Our target is cobalamin adenosyltransferase from Thermoflexus.

Target sequence: MSEQQWDEIPSDLNPHLPMGAPSGGSTSSVDPLIELNAWLGFARACAHSARVQAILLTLQTDLRLLLAHRKDPERFPALSEERVHWLEETREQMEQALPPGFQSPELPGETVSGSILDLASAVAGRARDHQRVEGMDETKTAAQGYLDRLPGMLSALARYEEFLAGAPPA

Starting minibinder: MSEDEIIERIDELFEDGEASEAEAQAFVLEQIEEFADSSDDDEFKEFLRRIEELAERYGQKELIDIVREILEAASS

Folding the sequences together gives this model.
């Protein structure tokens, strides 16, 4: 009665297997940046702060321009370095908006908004890594710089939303 | 929707003033992308110049910069 059937489970149906198909893990044709933009939209719908909502919409707009350039580089310019600087400055402003000594939980899951933003941060990291593999080009671009910094920006937004969830209503 | 109708909607959007700067940018860029799909280069550049004029009229500074970058790319 100890017949083992474990080896017959297809790899794509076994939840304990690592990402044995991460390089082809998406069998879909969805661009990782399109997926990321959808998660940003979900995060924006859940965000409590109007400032966070506006920032997320701006991030979505930057990604639309990046994608438009990839589709039609003769009409749409490459992402500019000014966008990278805006991203860095905005992240710093959001971090400075937290009170000194604010401690966020180490694990996501304390709030819906913070959890979605932490998820979006992870998705942004995968999109960044996917773009670097696809590019193969050693020339750094503003688009790469933007994507390098996007996970940190989303994590900062998550911390800010978690802070707001613990604060008294305005 | 015709070019004139799109321009009129953007004008109304700016005049109304209820949309945030980020919302206005997102709407206008969507219209630019859609118009690009159905226009030749001369039509596209003319459309961009009309949007630039509207953005200048209403003081939409960040949008002015974005539209100028697109126009420069399309003109090169």

Every structure and binding change we discuss comes from a computer model judging predicted interfaces, and none is measured.

The binder bearing A74M is predicted to engage the target less tightly than the starting design does. A74, in the binder's fourth helix, only grazes the target's loop residues E74 and R75. Methionine reaches R75, but the binder's I70 loses touch with the target's P77, so the longer side chain may disturb neighboring packing.

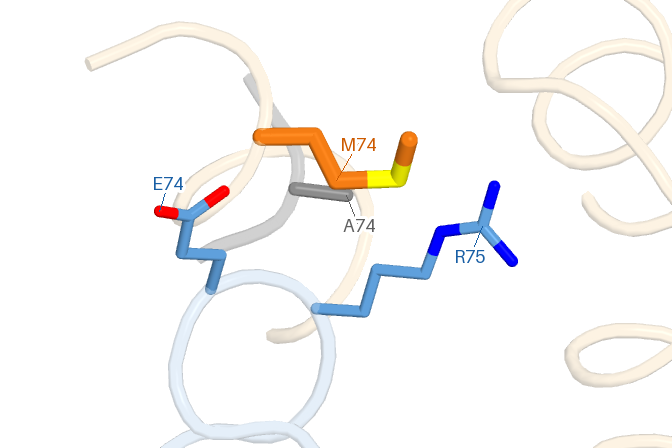
A74M beside target E74 and R75, with the old side chain gray, the new one orange and target residues blue. Dashes in these pictures mark polar contacts in a single prediction; some don't hold up in repeat predictions, and the text doesn't count them.

Consider L29Y/I32L/F44E. Relative to the starting design, predicted affinity is sharply lowered, and the model cannot place the binder reliably. Originally, the binder's L29 rests against target T61 and L65, its I32 against F76, and its F44 against R75 and F76. Changing so much greasy surface, and putting a charge in it, plausibly spoils the fit, though we cannot single out one mutation.

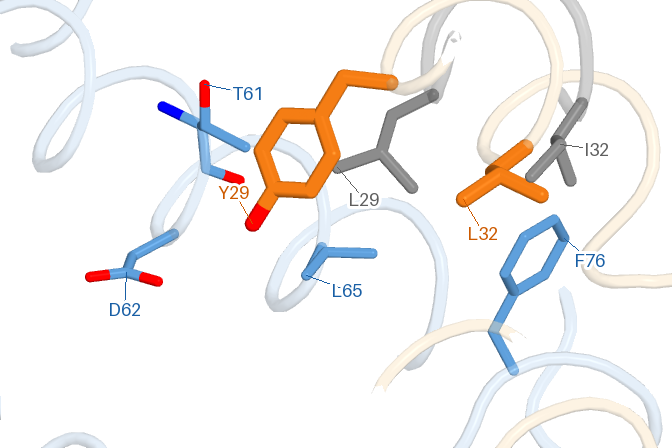
L29Y and I32L, overlaid on the earlier pose, with target T61, D62, L65 and F76.

Once F44L alone is in the sequence, predicted affinity is much lower, again with no dependable pose. Leucine is still hydrophobic, so greasiness seems insufficient at this spot in the third helix. The target's R75 and F76 probably suit the broad, flat face of a ring.

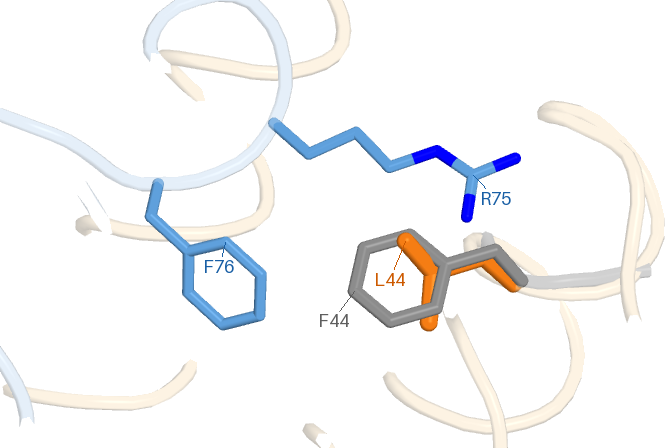
F44L, overlaid on the earlier pose, with target R75 and F76.

With E69R, binding is expected to increase relative to the starting design. The glutamate, in the fourth helix, just brushes target P77. The arginine lies near target R83, a like charge, while the backbone of binder A26 gains a hydrogen bond to target R64. These contacts do not readily explain the gain. This mutant becomes our working design.

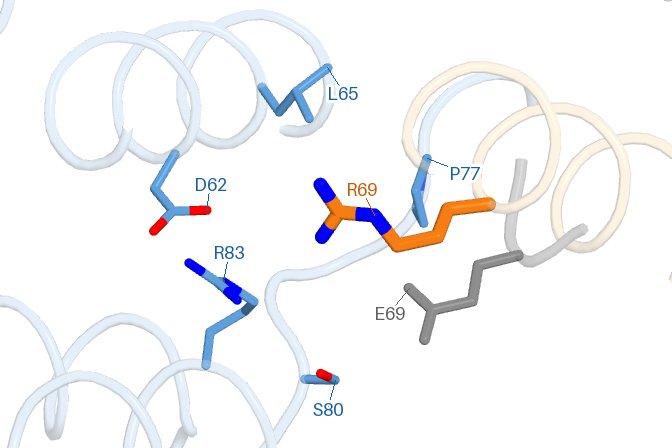
E69R with target D62, L65, P77, S80 and R83.

The binder with I66D is a comparable predicted hit to the working design. Isoleucine hardly reaches target T61 and L65, and aspartate makes no lasting contact, so there is probably little to lose. Elsewhere, binder A26 trades its hydrogen bond for packing against L57, and binder R69 settles against P77 and hydrogen bonds to the backbone of A78. We keep I66.

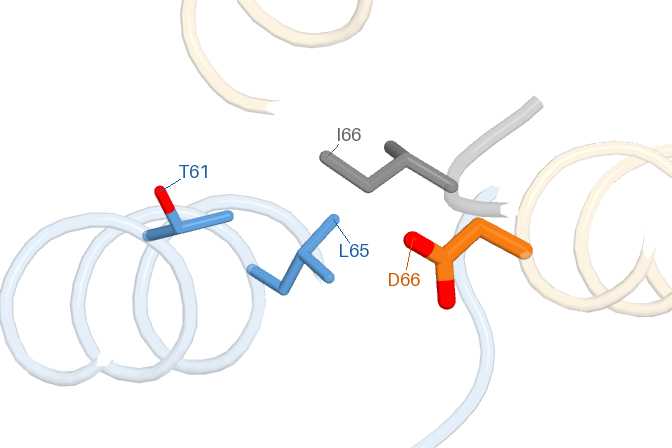
I66D with target T61 and L65.

The binder bearing E33I is predicted to engage the target far more tightly than the working design does. E33, in the second helix, forms a salt bridge with target R64 and touches F76. Isoleucine lies against R64, A68 and F76, while the binder's E30 takes over the salt bridge and its A26 again swaps the R64 hydrogen bond for L57 packing. The likely lesson is that this patch, including the arginine's hydrocarbon stem, prefers a nonpolar partner, with the charge satisfied from one helical turn away. We carry E33I forward.

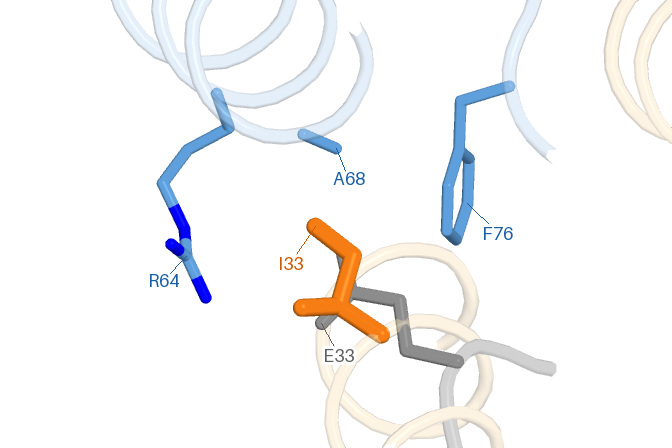
E33I with target R64, A68 and F76.

Consider E30Y. Against the working design, modelled affinity is lowered. Tyrosine gives up the salt bridge and makes only glancing contact with target R64. With position 33 now neutral, that arginine presumably relies on E30 for its countercharge, so the glutamate stays.

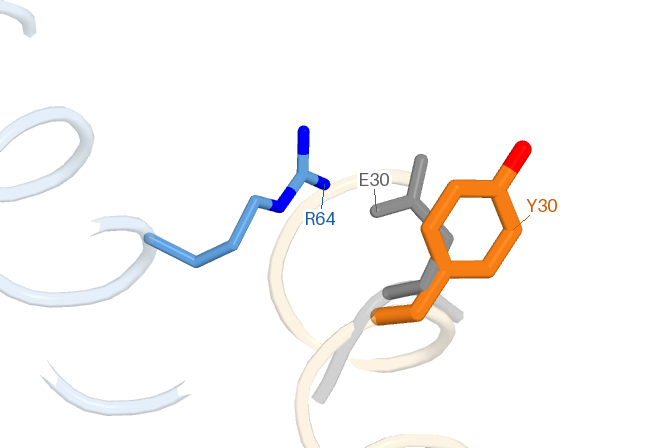
E30Y with target R64.

Once A36W/D37H/F44D is in the sequence, predicted affinity is much lower. Tryptophan keeps the alanine's backbone hydrogen bond to target R75 and its contact with F76, and adds D72. Neither residue at 37 holds a steady contact, and aspartate at 44 loses the ring's packing. The binder shifts, its I66 meeting L65 while its D41 leaves R75 and its A73 leaves F76 and P77. Losing F44 is a reasonable suspect, but the bulky tryptophan could contribute.

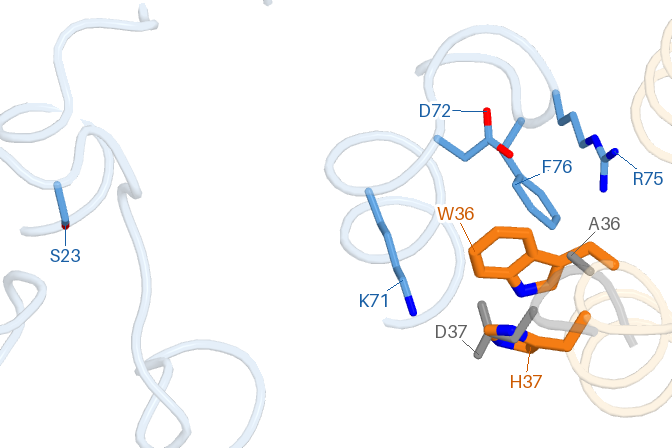
A36W and D37H with target S23, K71, D72, R75 and F76.

For A36E/D37Q/D41N, binding is expected to decrease steeply relative to the working design. E36 retains the alanine's contacts and gains a salt bridge to target R75, but sits close to the negative D72. Q37 only skims K71, and N41 gives up the aspartate's salt bridge to R75. Repulsion from D72 may outweigh the new pairing, although these mutations are not tested separately.

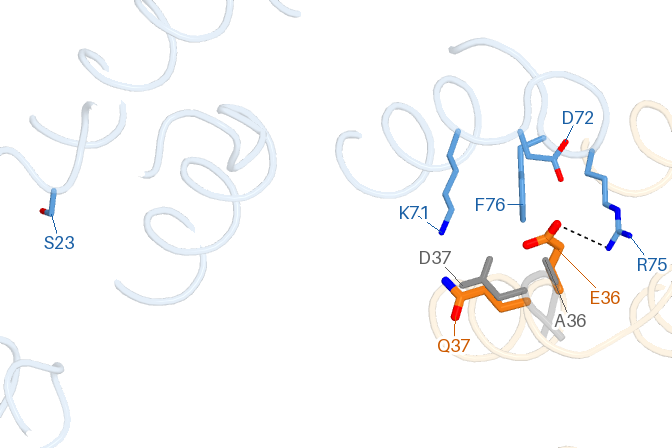
A36E and D37Q with target S23, K71, D72, R75 and F76.

The binder with F44I is a far weaker predicted hit than the working design. Where phenylalanine covers target R75 and F76, isoleucine scarcely reaches R75 and misses F76. As with leucine, a smaller aliphatic side chain seems unable to stand in for the ring.

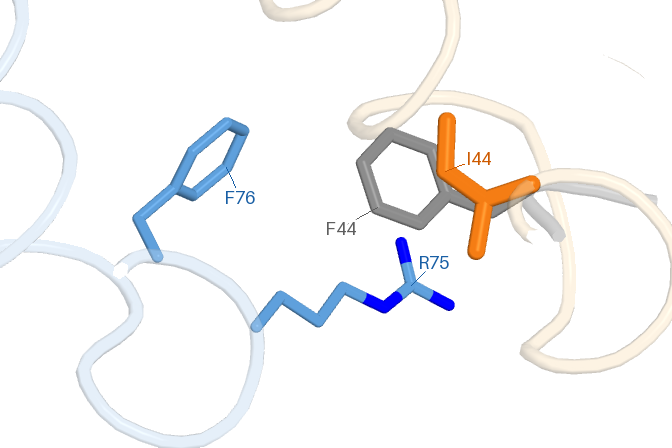
F44I with target R75 and F76.

The binder bearing A36S is predicted to engage the target about as tightly as the working design does. Serine preserves the backbone hydrogen bond to target R75 and the packing against F76, and adds a hydrogen bond to R75. That bond may merely replace one to water. A small residue evidently fits here, and we stay with alanine.

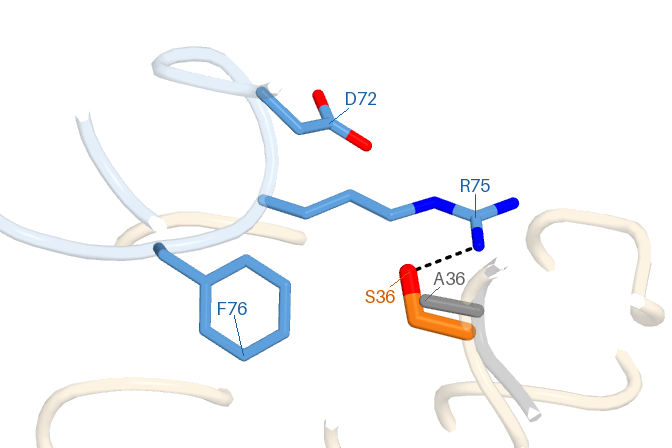
A36S with target D72, R75 and F76.

Consider A26L/L29Y/I70L. Compared with the working design, computed affinity is greatly lowered, and no trustworthy pose emerges. Beforehand, binder A26 sits against target L57, L29 against T61 and L65, and I70 against F76 and P77. Larger or reshaped side chains may not fit these spots. Both mutants containing L29Y fare badly, but it never appears alone.

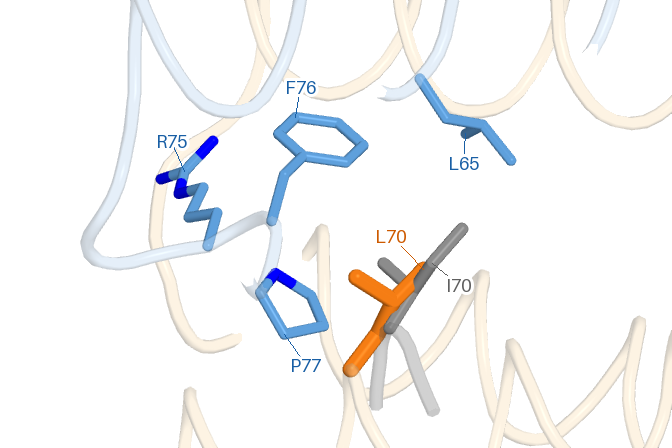
I70L, overlaid on the earlier pose, with target L65, R75, F76 and P77.

Once Q25R/D41S/A73H is in the sequence, predicted affinity is higher. Q25 has no stable partner, whereas R25 hydrogen bonds to target T58. S41 surrenders the salt bridge to R75. Where alanine touches only F76 and P77, H73 also packs against R75 and hydrogen bonds to the backbone of P73 and F76. Binder A22, meanwhile, moves from L57 to A54. Histidine offers both a flat surface and polar nitrogens, which should suit an exposed loop, but the credit belongs to the set. All three mutations enter the working design.

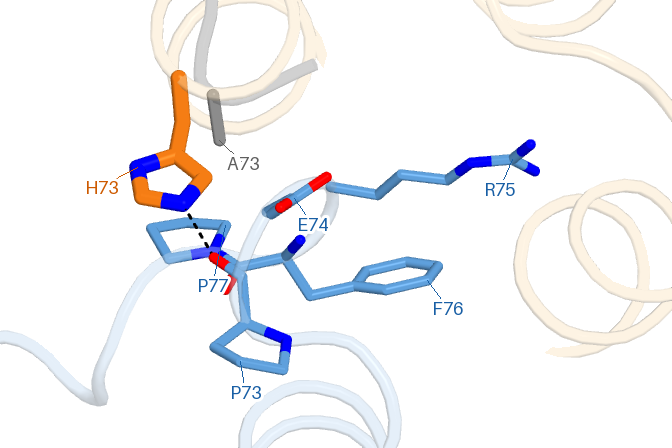
A73H with target P73, E74, R75, F76 and P77.

With F44I in this new background, binding is expected to decrease relative to the working design. Isoleucine now packs against target R75 but still misses F76, and binder A22 slips back to L57. The penalty is milder than before, perhaps because H73 helps hold the same loop. We keep phenylalanine.

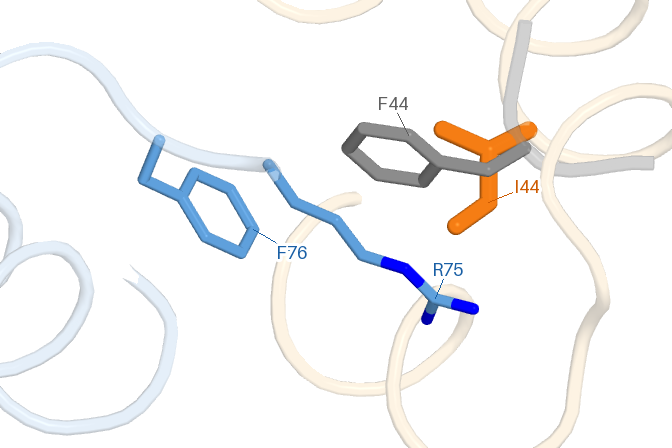
F44I with target R75 and F76.

The binder with D40S is a comparable predicted hit to the working design. In this binder loop, aspartate and serine alike only graze target R75, so the charge probably contributes little. We leave D40 in place.

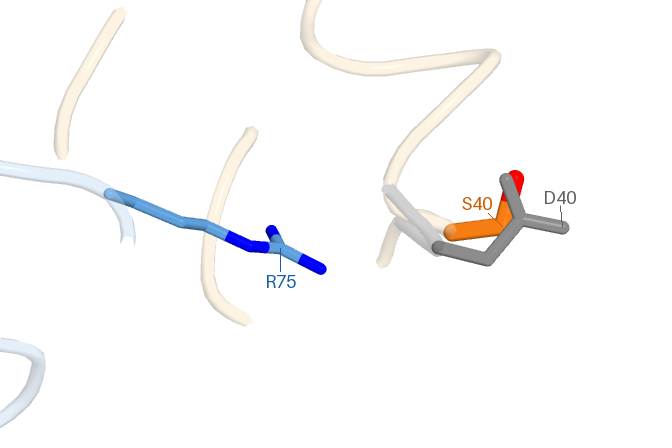
D40S with target R75.

Our best design overall therefore carries Q25R/E33I/D41S/E69R/A73H. It has a confidently modelled interface and is predicted to bind far better than the starting design.

Its sequence: MSEDEIIERIDELFEDGEASEAEARAFVLEQIIEFADSSDSDEFKEFLRRIEELAERYGQKELIDIVRRILEHASS

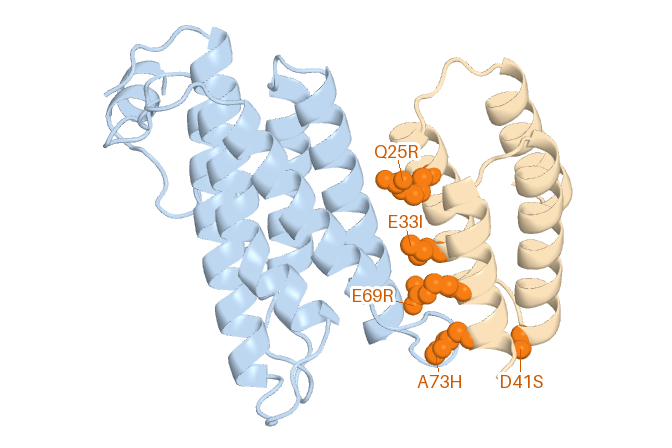
The final complex, with the target pale blue, the binder pale orange and side chains that differ from the start as orange spheres.

So what does this target want? The predictions favor enclosing its F76 and the surrounding loop with hydrophobic binder residues: an aromatic ring at 44 and isoleucines at 32, 33 and 70. The evidence is clearest for F44 and I33. Along the target's helical surface, the best model keeps binder A26 against L57 and L29 against T61 and L65, with an acid at 30 to pair with R64.

Around that core, the predictions favor a small residue at binder position 36, and arginine at 69, which in the final model meets target P77 and the backbone of A78. They also favor R25 and H73 as hydrogen bonding partners, tested only together with S41. Binder positions 40 and 66 tolerate the swaps tried.

They argue against replacing F44 with an aliphatic residue, leaving a charge at 33, removing the acid at 30, or putting methionine at 74. More tentatively, they discourage extra bulk at 26, 29 or 36, and an acid close to the target's D72.